Client: The target is the Cyclic-phosphate processing Receiver domain-containing protein from Paenibacillus, possibly one domain of it: MINVYLDDFRPCPAGFVLAKNAEECILLLEGEQIGILSLDFDLGWGQPTGLHVVQAMVEKGLYPQEVFLHTSSPSGKMQMYQLLLRHAPEHVRLHNGPMAG

The starting antibody Fv, with heavy (HC) and light (LC) chains each numbered sequentially, is: VH: EVQLVQSGAEVKKPGASVKVSCKASGYDFTGDFTHWVRQAPGQGLEWIGGIVPNRGLTKYRQKFQGRVTMTADTSTSTVYMELSSLRSEDTAVYYCAREEYVPTSRGYTNIFDVWGQGTLVTVSS VL: DVQVTQSPSSLSASVGDRVTITCRSSQSLSDGDGVIFLSWYLHKPGKAPQLLIYEASTRASGVPDRFSGSGSGTDFTLTISSLQPEDFATYYCMQIRNLELTFGQGTKVEIK

Predicted starting complex, target first:
Amino acid sequence: MINVYLDDFRPCPAGFVLAKNAEECILLLEGEQIGILSLDFDLGWGQPTGLHVVQAMVEKGLYPQEVFLHTSSPSGKMQMYQLLLRHAPEHVRLHNGPMAG
Amino acid sequence: EVQLVQSGAEVKKPGASVKVSCKASGYDFTGDFTHWVRQAPGQGLEWIGGIVPNRGLTKYRQKFQGRVTMTADTSTSTVYMELSSLRSEDTAVYYCAREEYVPTSRGYTNIFDVWGQGTLVTVSS
Amino acid sequence: DVQVTQSPSSLSASVGDRVTITCRSSQSLSDGDGVIFLSWYLHKPGKAPQLLIYEASTRASGVPDRFSGSGSGTDFTLTISSLQPEDFATYYCMQIRNLELTFGQGTKVEIK
């Protein structure tokens, strides 16, 4: 079981696997059991956003045990959070914000 | 057919509680917010709160925090709204409504497309 | 929190008239992607509220073409192009951002 940090710019936290874009994050969701998934929204100019990852999670029924949203985009955060609130299984822990520390 | 059917009218005294039911049919209600909205005589529509049954998540308007409880029974596809410490100003028609979070060309938005028929709650001495 | 204010509070009009109702929000109802969190409802005595318009301008299924909505940001308009006798009702704008709902105070449309 791994922890994944989706970000195109920020340093990856210790003990996390970095996904630099939406495609990489979706592949990890398909191929691994994920404990913590921490999502950014903006993943670089012209790239699919973190919302694309959440849409794929809902479509494919693939979820980590716990989700954090570390984006500075208020609108992106809210859209990702609202999809997860409605579709994520009850056992998935959801946070409308970043990991502490 | 997608439907919300509410329990019948209630007459209560000040200080009592009321529990109104809203039975969903024709869809999986567990993943959608069910909201409660009321209209007092001569007033506009007022949001009370909502619940997502799947996650047991509730959100209440601050005005009602501490007096309202929303619950769901997935075995009967029913949402409940209980309002305690009733006052005469709580006299109103109470509606339940399904909120969907639907895709648009740019993202997702919220719609309230299905409403219950309303439940009159009268609070009088 | 977000407040929405409707104008006018009431109006009287004749069948065939063009009716315009405005809704102003204390905060923008558009997000960074251009999604608009403003909808319009019709409410008749003894009936449940009925969705007319969502995302400011998208007509709900079954709603007649005479109803249209426009606006973005903080200023929104509902227009009834040719008022019919069945359009007597109270009309509400509603916002939903951050999972919190606010209705405008309503506009009562009376037919002369």

Consultant: All structures and outcomes here are computed predictions, and none is confirmed by experiment.

Client: What does HC Phe33 to Trp do?

Consultant: Phe33 only grazes target Arg86. The calculation strongly disfavors the mutation. No reliable binding pose emerges, perhaps because the larger ring lacks room.

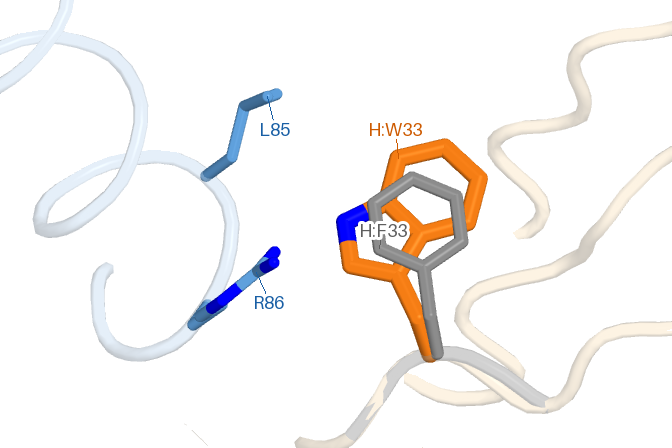
HC Phe33 to Trp is overlaid on the earlier pose, with the old side chain gray, the new one orange, and target Leu85 and Arg86 blue. Throughout, dashed lines are the polar contacts of just the one model drawn; the text goes by what most predictions agree on, which may be fewer bonds.

Client: And LC Gly32 to Asp?

Consultant: Gly32 brushes target Ser75. The modelled interaction gets stronger, making this the best design so far. The aspartate hydrogen-bonds to the side chain and backbone of that serine, which probably explains the gain in this setting.

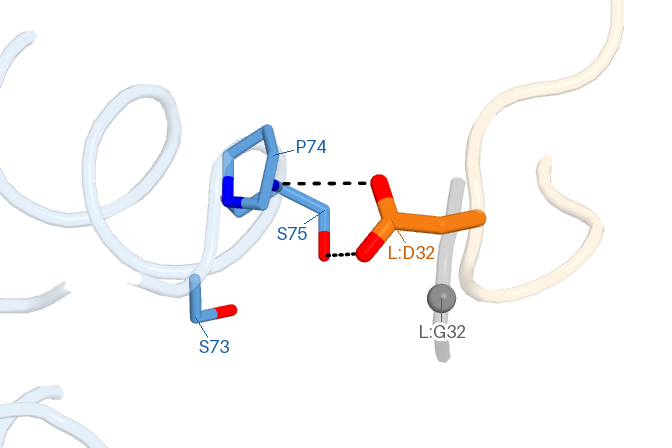
LC Gly32 to Asp is shown with target Ser73, Pro74 and Ser75.

Client: What about LC Asp31 to Asn with LC Asp32 to Thr?

Consultant: Asp31 lightly touches target Ser75, while Asp32 hydrogen-bonds to it. This pair is heavily disfavored and yields no dependable pose. Negative charge may suit this spot at the start of a target helix, but neither mutation can be blamed alone.

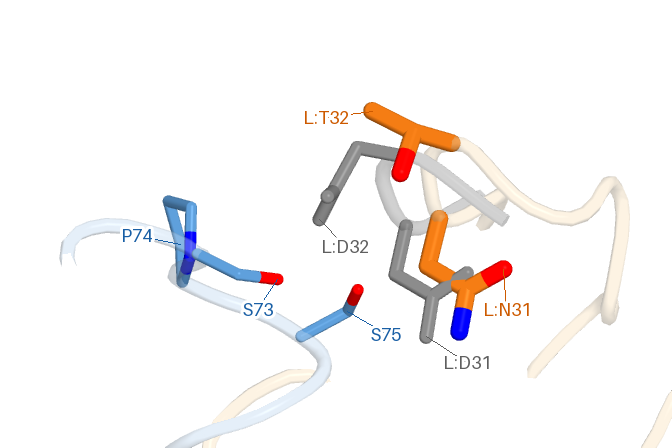
LC Asp31 to Asn and Asp32 to Thr are overlaid on the earlier pose near target Ser73, Pro74 and Ser75.

Client: How does HC Tyr108 to Trp fare?

Consultant: Tyr108, in CDR-H3, rests against target Leu51 and Leu83 and hydrogen-bonds to Gln55. The modelled interaction gets much weaker, with no trustworthy pose. The indole may be too bulky to fit beside those leucines.

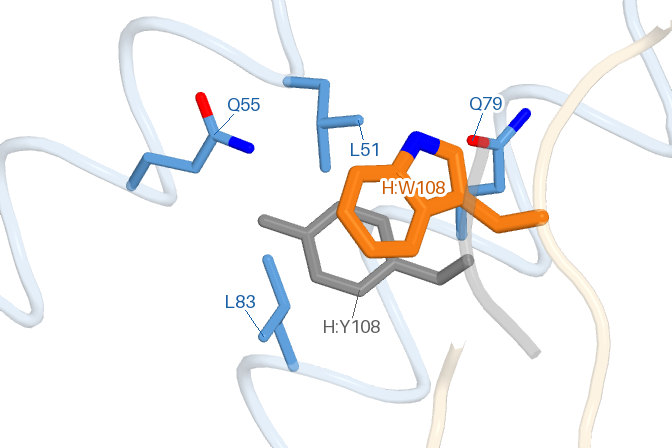
HC Tyr108 to Trp appears with target Leu51, Gln55, Gln79 and Leu83.

Client: What happens with HC Asn54 to Lys plus HC Glu99 to Asp?

Consultant: Asn54 hydrogen-bonds to the target backbone at Arg86, His87 and Ala88, and Glu99 forms a salt bridge with that arginine. The calculation favors the pair, and both carry forward. Lys54 keeps the bonds to Arg86 and Ala88 and reaches target Glu90. Asp99 retains the salt bridge, and HC Asp32 now pairs with Arg86 too. Better charge matching is plausible, though the credit cannot be divided.

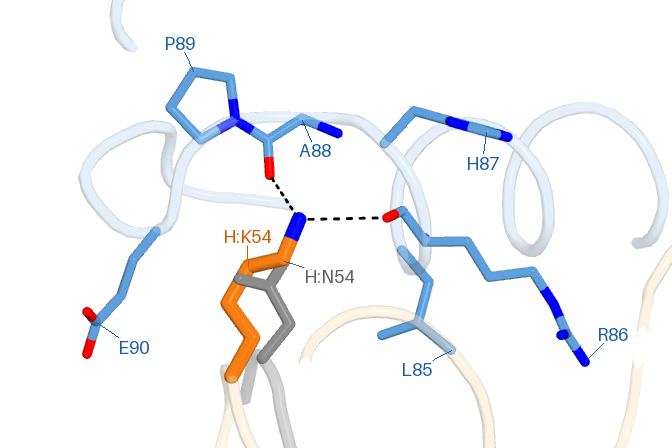
HC Asn54 to Lys is shown along target Leu85 through Glu90, with the old binder overlaid on the new pose.

Client: And HC Tyr101 to Leu?

Consultant: Tyr101 lies against target Gln82, Leu83 and Arg86. The modelled interaction strengthens, so leucine joins the best design so far. It touches the same residues, suggesting that a smaller hydrophobic group fits this helix face better. Elsewhere, LC Asp31 gains hydrogen bonds to target Ser73 and Ser75, while LC Asp33 loses its bonds to target Ser75 and Gln79.

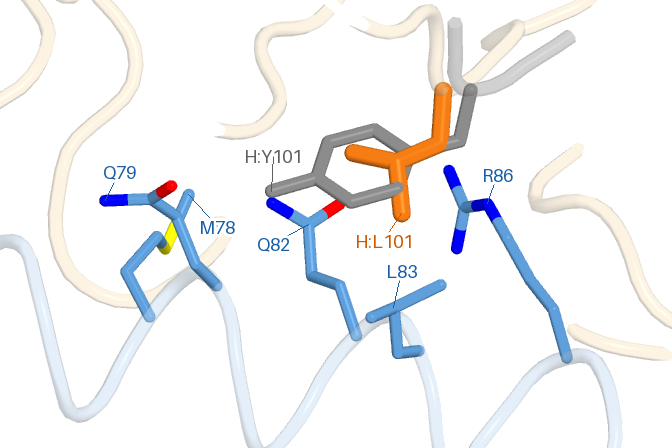
HC Tyr101 to Leu is drawn with target Gln82, Leu83 and Arg86.

Client: What about HC Asp99 to Gln with LC Asn98 to Ile?

Consultant: Asp99 holds a salt bridge to target Arg86, and Asn98 skims target Met78. The calculation disfavors this variant. Gln99 hydrogen-bonds to target Gln82, but the bridge is gone, and Arg86 sits near the like charge of HC Arg98. LC Ile98 still only skims Met78. The lost acid is the likelier cause, although it is not isolated.

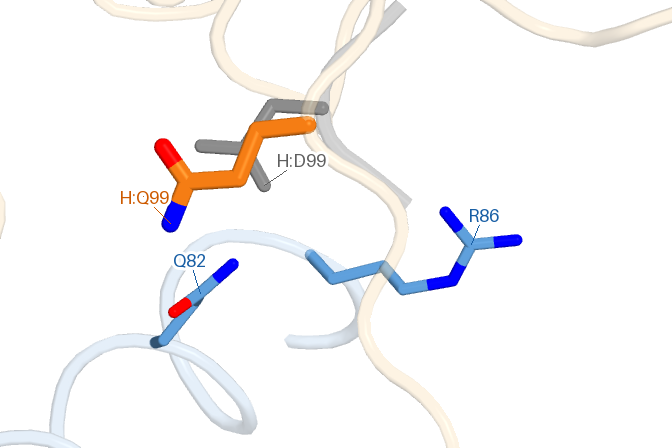
HC Asp99 to Gln appears beside target Gln82 and Arg86.

Client: How about HC Asn110 to Ser with LC Ile96 to Tyr?

Consultant: Asn110 hydrogen-bonds to target Gln82, and Ile96 leans on target Met78. Together the mutations make the modelled interaction far weaker. Both new residues keep those contacts, and although HC Val52 loses touch with target Leu85, the contacts hardly explain so large a drop.

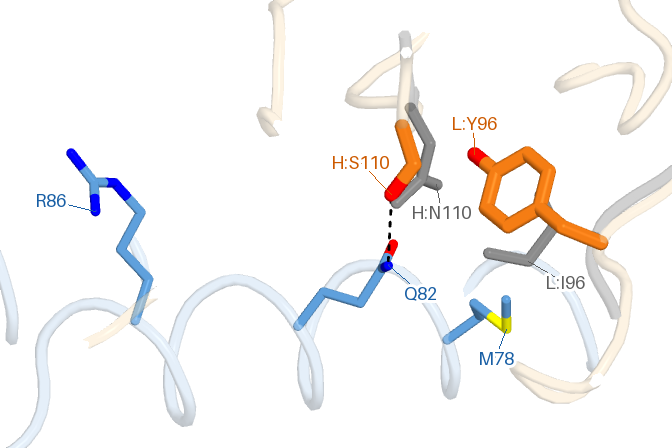
HC Asn110 to Ser and LC Ile96 to Tyr are shown with target Met78, Gln82 and Arg86.

Client: What does HC Leu101 to Ser do?

Consultant: Leu101 covers target Gln82, Leu83 and Arg86. Serine is strongly disfavored, and the complex cannot be placed reliably. A small polar side chain probably gives up needed hydrophobic packing.

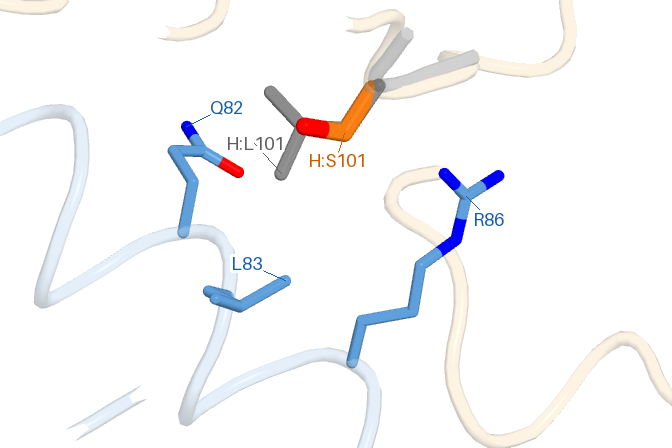
HC Leu101 to Ser is drawn against target Gln82, Leu83 and Arg86.

Client: And HC Leu101 to Phe with HC Asn110 to Ser?

Consultant: Leu101 sits on that same patch, where Asn110 bonds to target Gln82. The modelled interaction gets weaker. Phe101 keeps the patch and adds target Gln79, but Ser110 makes no hydrogen bond, and LC Ile96 leaves target Met78. Those losses may outweigh the added contact, and either mutation could be responsible.

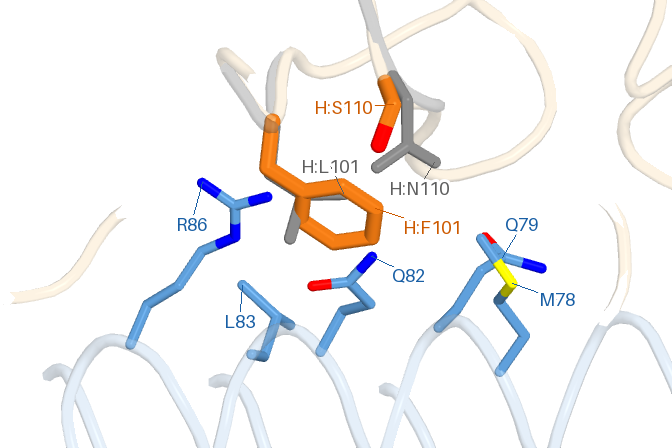
HC Leu101 to Phe and Asn110 to Ser appear with target Met78, Gln79, Gln82, Leu83 and Arg86.

Client: What about HC Gly31 to Lys with HC Val52 to Leu?

Consultant: Gly31 grazes target Leu85 and Arg86, and Val52 rests on Leu85. The calculation favors this variant, which becomes the best design so far. Lys31 only brushes Arg86 and Leu52 stays on Leu85, while HC Arg55 gains packing and a backbone hydrogen bond there. A snugger fit around Leu85 may be the reason, but neither mutation is assessed alone.

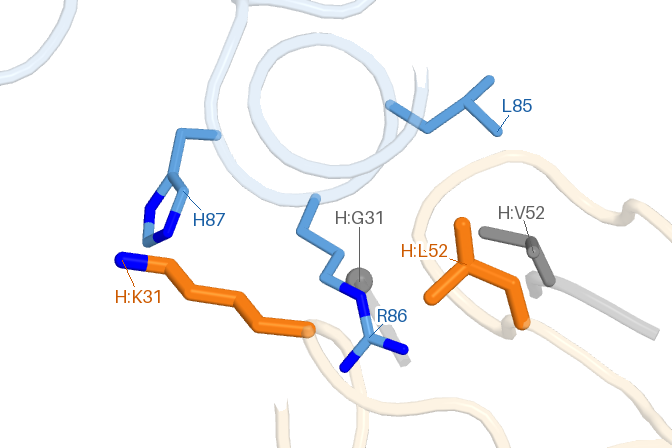
HC Gly31 to Lys and Val52 to Leu are shown near target Leu85, Arg86 and His87.

Client: What happens with LC Asp32 to Gly?

Consultant: In the best design so far, this aspartate has no lasting contact with the target. The modelled interaction is essentially unchanged, and Asp32 stays. Glycine makes no stable contact either. The earlier benefit seems to depend on context, perhaps because LC Asp31 now bonds to target Ser75.

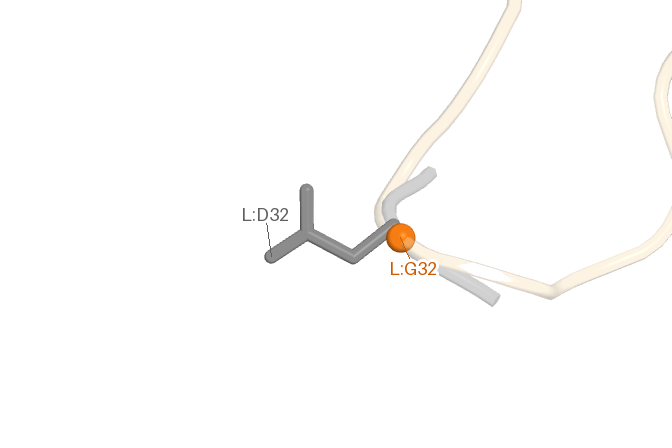
LC Asp32 to Gly is shown with no target residue close enough to draw.

Client: And HC Asn110 to Ser by itself?

Consultant: Asn110 still hydrogen-bonds to target Gln82. Serine is disfavored by the calculation. It keeps that bond, but LC Ile96 loses target Met78, so asparagine may help support the neighboring packing. This mutation could account for some of the weakening in both earlier pairs containing it.

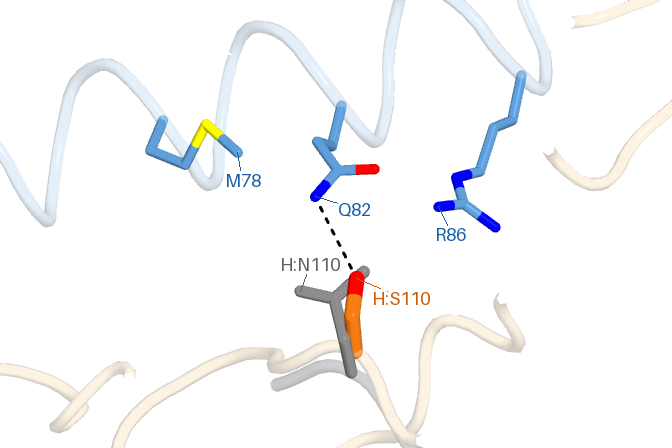
HC Asn110 to Ser appears with target Met78, Gln82 and Arg86.

Client: How does HC Tyr108 to Phe fare?

Consultant: Tyr108 contacts target Leu51, Gln55 and Leu83, hydrogen-bonding to Gln55 and, through its backbone, to target Gln79. The calculation has no clear preference, so tyrosine remains. Phenylalanine loses only the bond to Gln55, suggesting that the ring's fit matters more than the hydroxyl.

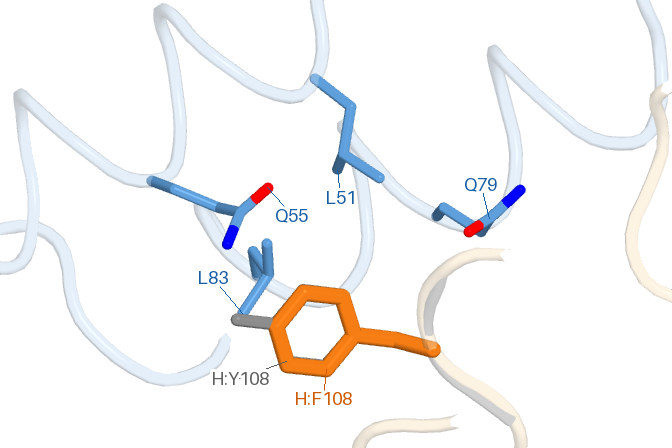
HC Tyr108 to Phe is drawn with target Leu51, Gln55, Gln79 and Leu83.

Client: What does HC Arg55 to Glu do?

Consultant: Arg55, in CDR-H2, hydrogen-bonds to the target backbone at Leu85, Ala88 and Val92 and lies against Leu85 and Leu94. The modelled interaction weakens sharply, leaving no credible pose. Glutamate cannot donate hydrogen bonds to backbone carbonyls and probably repels them.

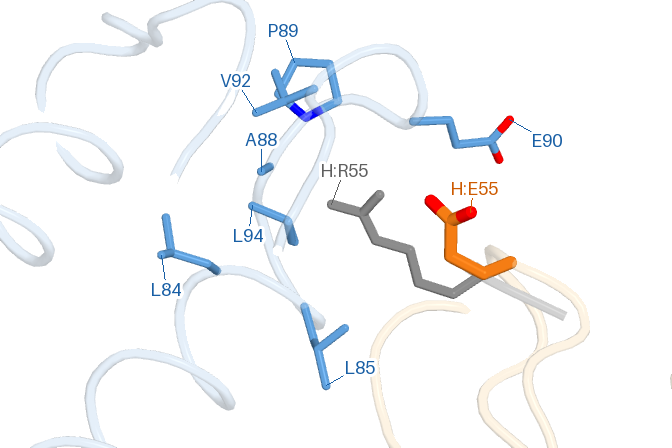
HC Arg55 to Glu is overlaid on the earlier pose beside target Leu85, Ala88, Val92 and Leu94.

Client: And HC Lys54 to Leu with HC Arg55 to Ile?

Consultant: Lys54 touches target Arg86 and His87 and bonds to the Ala88 backbone, alongside the backbone bonds of Arg55. The calculation heavily disfavors the pair and finds no reliable pose. Losing side-chain hydrogen-bond donors is a likely cause, though each position's share is unknown.

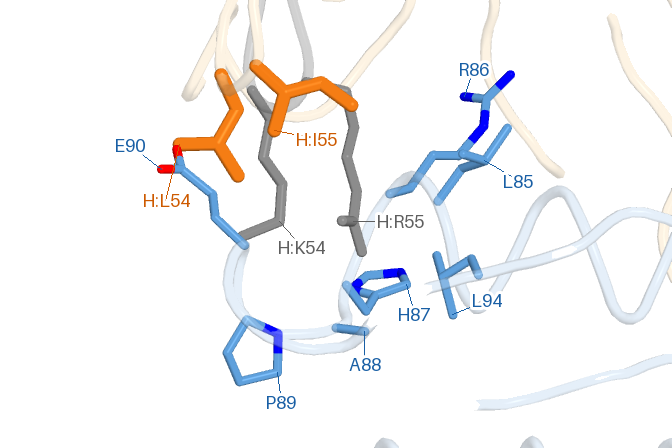
HC Lys54 to Leu and Arg55 to Ile are overlaid on the earlier pose near target Leu85 through Glu90 and Leu94.

Client: What about HC Phe33 to Lys?

Consultant: Phe33 has only a glancing contact with target Arg86. With lysine, the modelled interaction gets much weaker. Lys33 hydrogen-bonds to target Gln82, but Arg86 loses its salt bridge with HC Asp99 and lies near HC Arg98. The added positive charge probably disrupts the acidic site holding the target arginine.

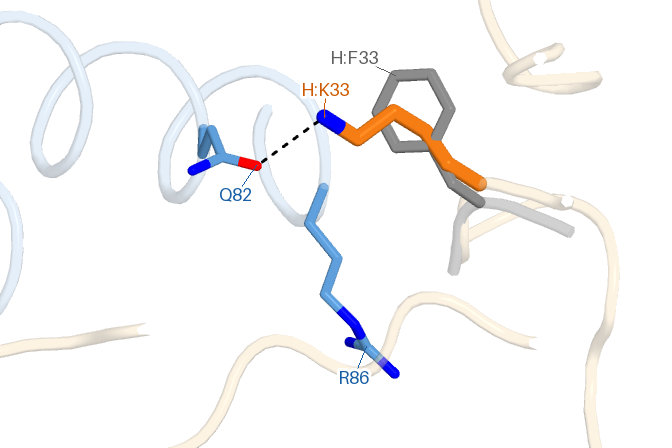
HC Phe33 to Lys is shown with target Gln82 and Arg86.

Client: How about HC Leu57 to Tyr with LC Leu99 to Tyr?

Consultant: Leu57 rests on target Leu85, and Leu99 on target Tyr81 and Gln82. The calculation disfavors the combination. HC Tyr57 adds contact with Tyr81, while LC Tyr99 trades Tyr81 for target Met78. LC Ile96 loses Met78, and LC Val35 loses target Ser75 and Gln79, so one or both rings may displace the light chain.

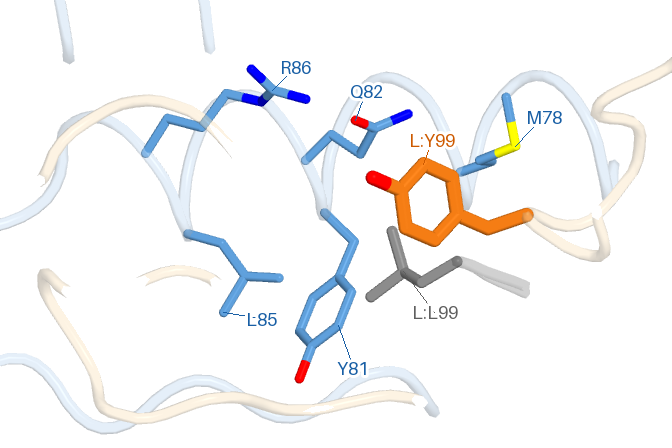
LC Leu99 to Tyr appears with target Met78, Tyr81 and Gln82.

Client: Which design is best overall?

Consultant: It combines HC Gly31 to Lys, Val52 to Leu, Asn54 to Lys, Glu99 to Asp and Tyr101 to Leu with LC Gly32 to Asp. Its modelled interaction is far stronger than the starting design's, and its interface is confidently predicted: VH: EVQLVQSGAEVKKPGASVKVSCKASGYDFTKDFTHWVRQAPGQGLEWIGGILPKRGLTKYRQKFQGRVTMTADTSTSTVYMELSSLRSEDTAVYYCARDELVPTSRGYTNIFDVWGQGTLVTVSS VL: DVQVTQSPSSLSASVGDRVTITCRSSQSLSDDDGVIFLSWYLHKPGKAPQLLIYEASTRASGVPDRFSGSGSGTDFTLTISSLQPEDFATYYCMQIRNLELTFGQGTKVEIK

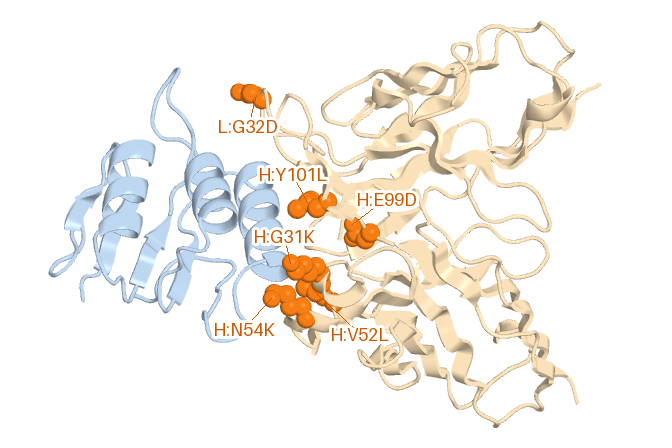
The whole complex shows the target in pale blue and the binder in pale orange, with side chains that differ from the start as orange spheres.

Client: What does this target want from a binder?

Consultant: The predictions favor acids at HC 32 and 99 around target Arg86, and hydrogen-bond donors at HC 54 and 55, especially Arg55, facing the target backbone near Ala88. On the helix face they favor leucine at HC 101, tyrosine or phenylalanine at HC 108, and asparagine at HC 110 for target Gln82. The best design also sets leucines at HC 52 and 57 against target Leu85, aliphatic side chains at LC 96 and 99 against target Met78 and Tyr81, and LC Asp31 beside target Ser75.

The calculation argues against tryptophan at HC 33 or 108, lysine at HC 33, glutamate at HC 55, and serine at HC 101 or 110. From paired mutations only, it also disfavors removing the acid at HC 99 or LC 31 and placing tyrosine at HC 57, LC 96 or LC 99.